Mutations in a minibinder against an AraC family regulator

A glutamate on one of the target's helices stood out in the binding site, because both helices of the starting binder met it, with tyrosines donating hydrogen bonds and a leucine lying alongside. The target was a bacterial AraC family transcriptional regulator, possibly a single domain of it, and the binder had 68 residues. All structures and binding effects described here were computed, not measured.

Target sequence: MKVLNIKNMVCPRCIEAVTHTMEDNHFNVRSIKLGEVILDEDLDDAQLNLLGDSLKRIGFELLSDKKSRIVNQLRSEIIRMIHYDDDLDSSTRISSRLSKNLGIDYSYLSKLFSDVEGVTIERYFILQKVEKIKELLVYDELSISEIAYKMNYSSSQHLSRQFKSTTGLTPTEFKSSTNKRRLSLDQV

Starting binder: SFDEEMFNYYKRRYYELKKKKKRLKREYKRAGGNKKKKQKILKEYNRVYDLYDYYEEKYQEYKKKLQQ

Predicted structure:
Amino acid sequence: MKVLNIKNMVCPRCIEAVTHTMEDNHFNVRSIKLGEVILDEDLDDAQLNLLGDSLKRIGFELLSDKKSRIVNQLRSEIIRMIHYDDDLDSSTRISSRLSKNLGIDYSYLSKLFSDVEGVTIERYFILQKVEKIKELLVYDELSISEIAYKMNYSSSQHLSRQFKSTTGLTPTEFKSSTNKRRLSLDQV
Amino acid sequence: SFDEEMFNYYKRRYYELKKKKKRLKREYKRAGGNKKKKQKILKEYNRVYDLYDYYEEKYQEYKKKLQQ
Repeated sequence: MKVLNIKNMVCPRCIEAVTHTMEDNHFNVRSIKLGEVILDEDLDDAQLNLLGDSLKRIGFELLSDKKSRIVNQLRSEIIRMIHYDDDLDSSTRISSRLSKNLGIDYSYLSKLFSDVEGVTIERYFILQKVEKIKELLVYDELSISEIAYKMNYSSSQHLSRQFKSTTGLTPTEFKSSTNKRRLSLDQV
Repeated sequence: SFDEEMFNYYKRRYYELKKKKKRLKREYKRAGGNKKKKQKILKEYNRVYDLYDYYEEKYQEYKKKLQQ
């Protein structure tokens, strides 16, 4: 199974064009989405070169295995920082941390990520933070102020504005929209 | 992609919380007559269950997005 990252694959009609190209080259497409194709089989270097040339001819760029690995590492590092680490570190900028952890200049990382994902690293980070905030609101252990501190917001008001601009709901409205299971002692 | 990463994340979290939910239910039953311990376990169980339901919804939502 091979995951391919394709630059410029940014519209729904692109899926049809890329699917046709994969079928013309006799590959079995497992899934295809904007920017990404999963094939059933692995590809050698000659197959990758031929596929890359075919995609380029129709206006798409197959990213090298190295560039694809860097983008995957960026996504994984951001997810780890937000969803798996205890608190977001306020003393180190995300750009410095990513550059240090990957050993690659941030300007390069930023451009590559934007080219592949269609959003900036900064926007992706905000989207991931908002997803984590939703989890913390559903779990309902921390106050909004405590969540803002945990997630490195300057205030609960700052968190609420960013949450609403991203989700369309205030944190309080979001909490009210979730189902709450309340089992009694006799139901466990 | 973002959708694929979120699908994988929510899938992993769903199964982790399914396992934690089962563990807490077992601990609740094993607490016997310790009323204070049972109340603590039940409070955590309800919170875990709410998050389990949330991850199930998100897992299914992103699964659907990836199939389109």

Each variant carried one mutation in the binder and was compared with the working design, the best one up to that point.

1. K29->H replaced a lysine in the binder's first helix that had no lasting contact with the target. Predicted binding was essentially unchanged, and the starting design was kept. The histidine also made no stable contact, which probably explained why the exchange mattered so little.

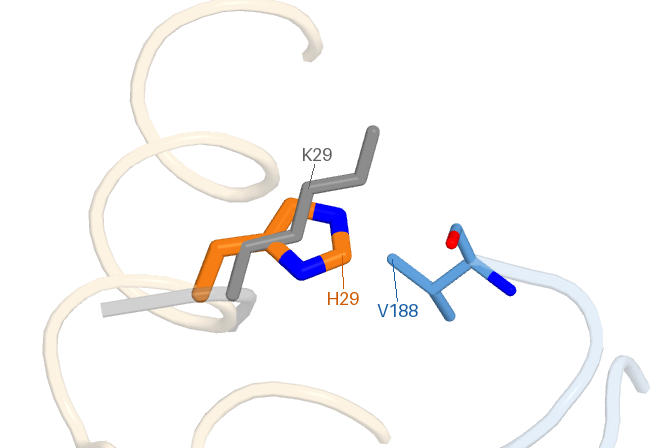
K29->H near target V188, with the old side chain in gray, the new one in orange and the target in blue. In every panel, a dashed line is a polar contact in that particular model; the description keeps to bonds found in a majority of the models.

2. K65->R changed a lysine near the end of the second helix that only grazed target K33. The mutation was predicted to be neutral and was not retained. Arginine preserved the positive charge but found no regular partner, suggesting that the position was peripheral.

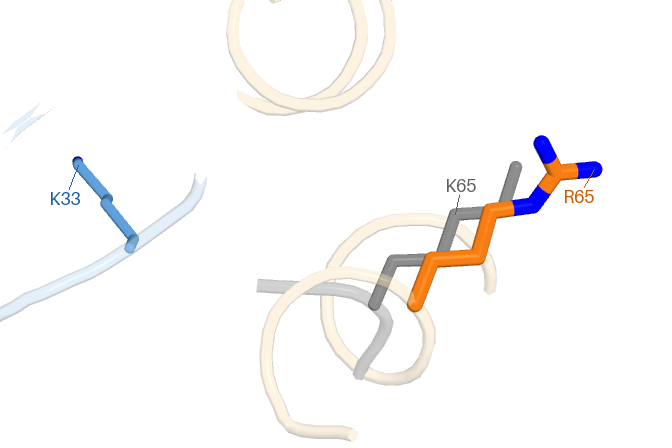
K65->R with target K33.

3. L51->F altered a second-helix leucine that rested against target E135, V138 and Y139. The result was a large predicted loss, and the leucine stayed. The variant could not be placed on the target with confidence, so its contacts were unknown. A bulky, rigid ring may have been hard to accommodate where the branched leucine had fitted.

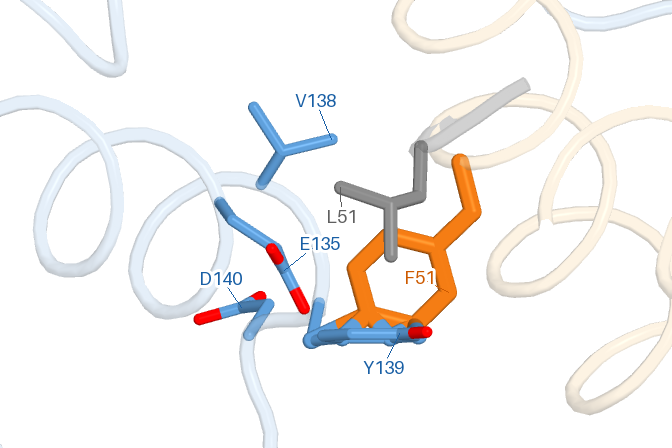
L51->F with target E135, V138, Y139 and D140.

4. E5->D shortened a first-helix glutamate that lay against target R75 and I79 and formed a salt bridge with R75. This was predicted to improve binding greatly, and the variant became the working design. Aspartate kept the salt bridge and the I79 contact while adding a hydrogen bond to target Y124. Elsewhere, binder F2 gained contact with target E131, and binder Y54 with target F174. Being one methylene shorter, the side chain probably held its carboxylate where it could serve both the arginine and the tyrosine hydroxyl.

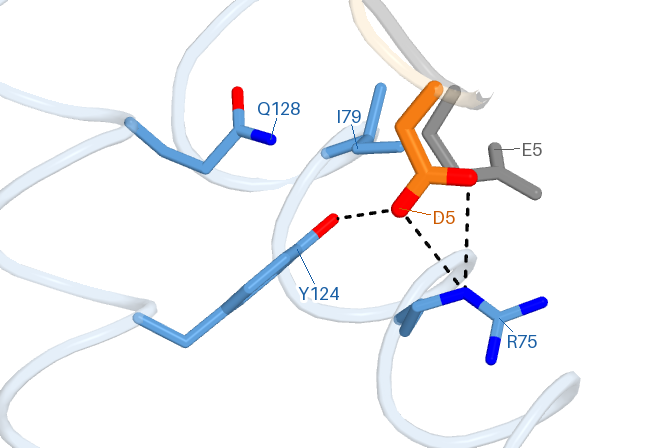
E5->D with target R75, I79, Y124 and Q128.

5. N8->Y put an aromatic ring in place of a first-helix asparagine that had no consistent target contact. Neither a gain nor a loss was predicted, and the working design stood. The tyrosine leaned on the target's own N8, but this contact outside the main site apparently added little.

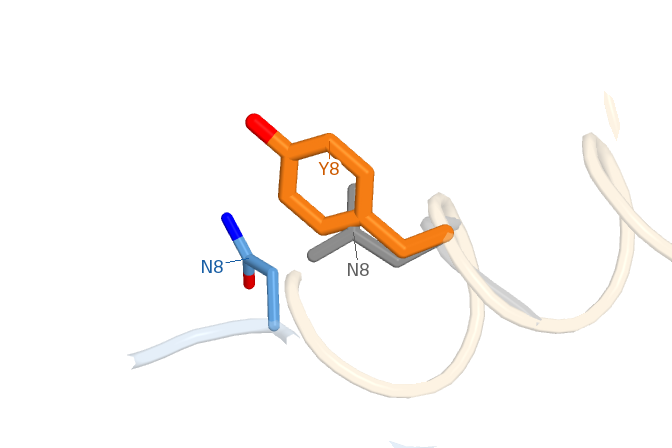
N8->Y with target N8, the earlier binder superimposed on the new pose.

6. Y54->M exchanged a second-helix tyrosine that sat against target V138 and F174. Predicted binding stayed about level, so the tyrosine remained. Methionine kept V138, gave up F174 and reached target K134 and E135, while binder L51 lost its contact with target Y139. The flexible, nonpolar chain seemed to offer a comparable way of covering this patch.

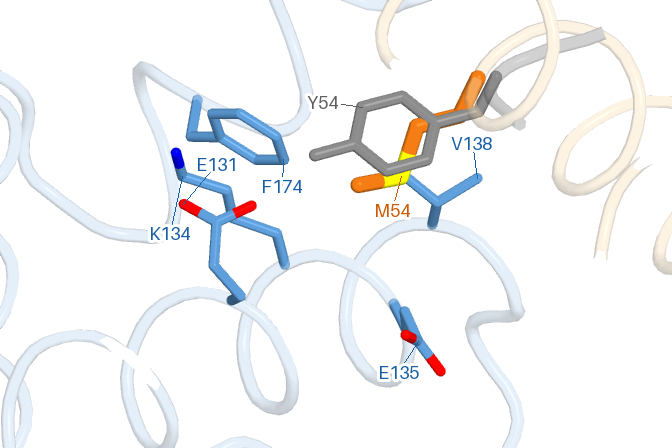
Y54->M with target E131, K134, E135, V138 and F174.

7. L42->M replaced a second-helix leucine that touched L185 and V188 in the target's C-terminal tail. No clear change in binding was predicted, and the mutation was dropped. Methionine lay along target L183, S184 and L185 instead. The tail apparently accepted either hydrophobic side chain.

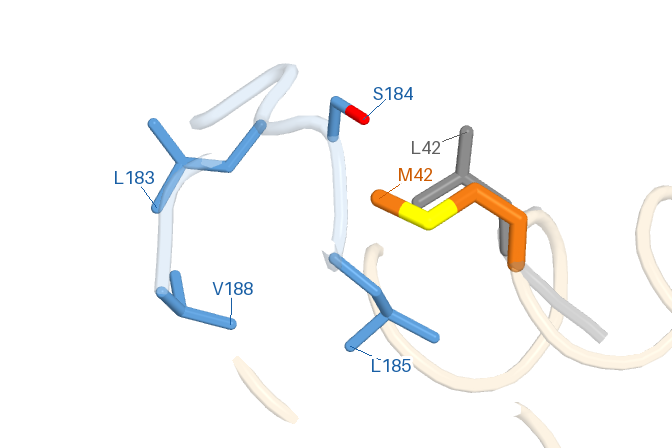
L42->M with target L183, S184, L185 and V188.

8. R12->Y removed a first-helix arginine that was hydrogen-bonded to target Y84. The variant was predicted to bind about as well as the working design and did not replace it. The new tyrosine only brushed Y84, which implied that the hydrogen bond contributed little.

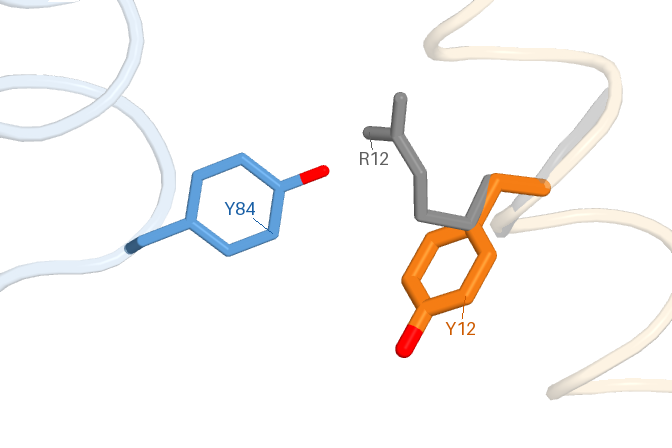
R12->Y with target Y84.

9. L51->H returned to the leucine beside target E135, V138 and Y139. Histidine was predicted to impair binding and was not carried forward. It retained only the Y139 contact, and binder Y9 lost its hydrogen bond to target H83. A polar ring probably covered the nonpolar V138 poorly. Together with the phenylalanine variant, this suggested that leucine's aliphatic shape suited the spot better than a flat ring did.

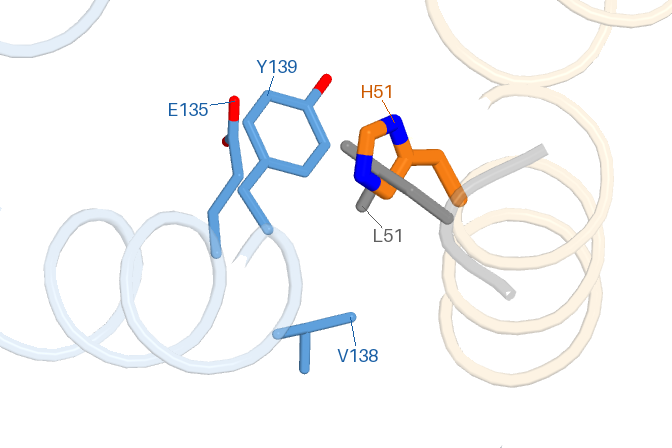
L51->H with target E135, V138 and Y139.

10. Y28->H changed a first-helix tyrosine that contacted target L185 and V188 and donated a hydrogen bond to the L185 backbone. The predicted effect was negligible, leaving the working design as it was. Histidine still touched L185 but lost both the hydrogen bond and V188, so those interactions appeared dispensable.

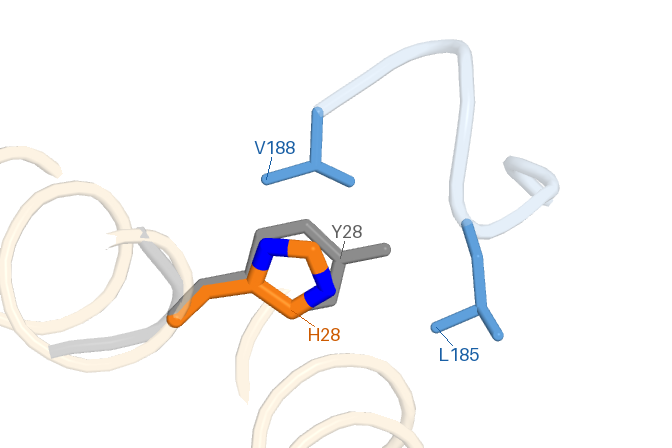
Y28->H with target L185 and V188, the earlier binder superimposed on the new pose.

11. S1->Y enlarged the binder's N-terminal residue, which in the working design made only glancing contact with target R75 and E117. A large predicted loss followed, and serine was kept. The tyrosine skimmed the same residues just as lightly, and the contacts did not explain the loss.

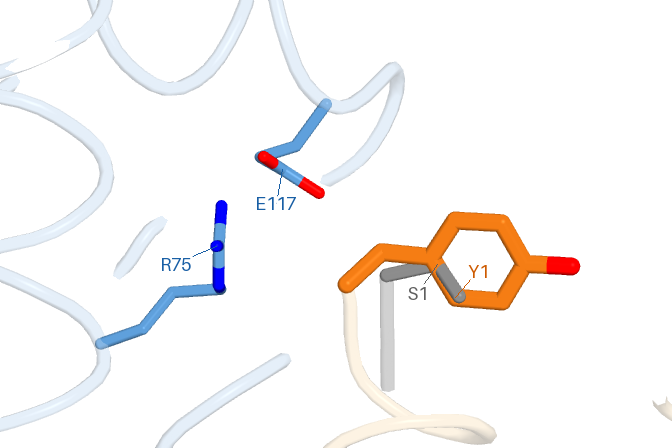
S1->Y with target R75 and E117.

12. D5->F replaced the aspartate that paired with target R75, touched I79 and hydrogen-bonded to Y124. The mutation was predicted to impair binding severely and was discarded. No reliable pose emerged. Phenylalanine could form neither the salt bridge nor the hydrogen bond, and its bulk probably ill suited a site where the shorter of the two acids had done better.

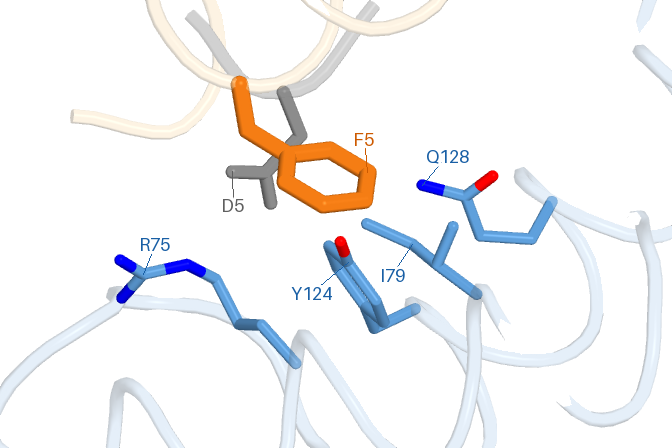
D5->F with target R75, I79, Y124 and Q128, the variant superimposed on the earlier design's pose.

13. L17->A trimmed a first-helix leucine that had no persistent contact with the target. This gave a predicted gain, and the variant became the working design. Alanine did not engage the target either. Elsewhere, binder Y9 gained packing against target E135, binder N46 met target R182, and binder R47 added a hydrogen bond to the backbone of target Y139. The smaller, helix-favoring residue may have let the binder's helices settle differently, although any such effect was indirect and uncertain.

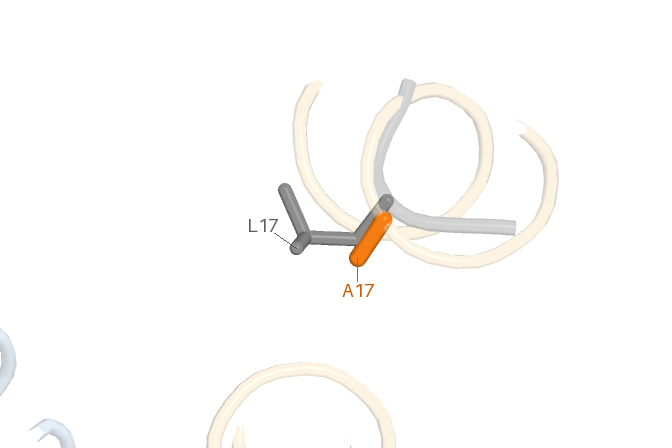
L17->A, with no target residue close enough to be drawn.

14. R12->E reversed the charge of the arginine that hydrogen-bonded to target Y84. Binding was predicted to remain much the same, and the arginine stayed. Glutamate instead contacted target C11 and R13, forming a salt bridge and a backbone hydrogen bond with the latter. These new contacts brought no evident advantage, and, as with tyrosine at this position, the bond to Y84 seemed expendable.

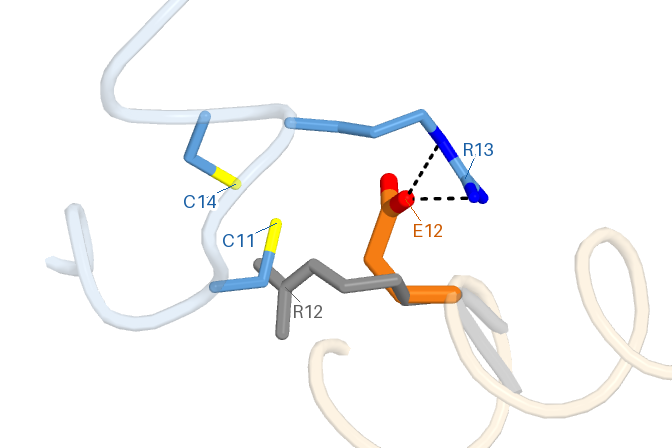
R12->E with target C11, R13 and C14, the earlier binder superimposed on the new pose.

15. R30->A removed a first-helix arginine that had no regular target partner. The prediction showed no appreciable difference, and the mutation was not adopted. Alanine likewise stayed clear of the target, consistent with a position that played little part in the interface.

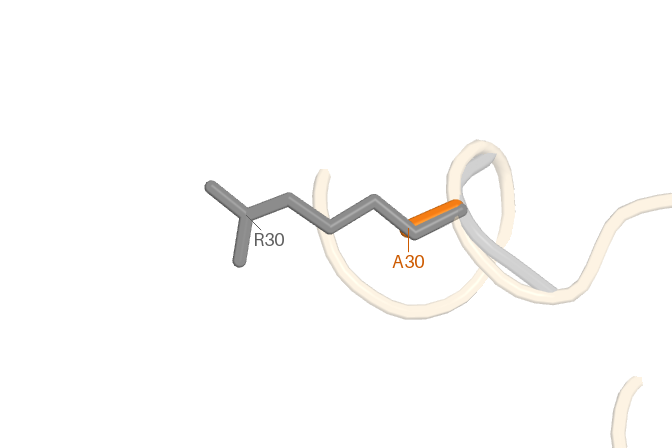
R30->A, the earlier binder superimposed on the new pose, with no target residue close enough to be drawn.

The best design overall carried E5->D and L17->A. It was predicted to bind far better than the starting design, and its interface was modelled with confidence.

Final binder: SFDEDMFNYYKRRYYEAKKKKKRLKREYKRAGGNKKKKQKILKEYNRVYDLYDYYEEKYQEYKKKLQQ

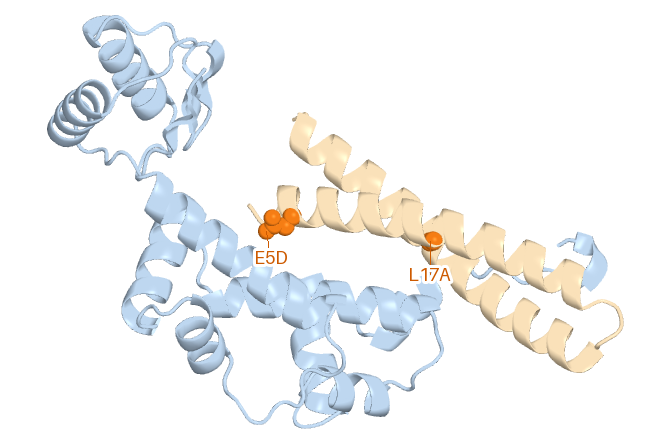
The final complex, with the target in pale blue, the binder in pale orange and the side chains from E5->D and L17->A as orange spheres.

The predictions favored a short acidic side chain at binder position 5, facing target R75 and Y124, and leucine at position 51, against target E135, V138 and Y139. They also favored alanine over leucine at position 17, away from the interface. They disfavored phenylalanine at 5, phenylalanine or histidine at 51, and tyrosine at 1. Positions 8, 12, 28, 29, 30, 42, 54 and 65 tolerated the replacements tried, and new contacts there brought no predicted gain.

The rest of the modelled interface was not tested by mutation. Binder F2 supplied a hydrophobic ring against target Y124, L127, Q128 and E131. The hydroxyls of binder Y9 and Y55 and the positive charge of binder R13 addressed target E135, while binder Y10 hydrogen-bonded to target E131. Along the second helix, binder R47 paired with target E141, and binder D50 and D53 with target R182 and R181, respectively. The predictions thus favored a binder that matched the target's charged groups with complementary partners and covered the V138 patch with a well-fitting nonpolar side chain.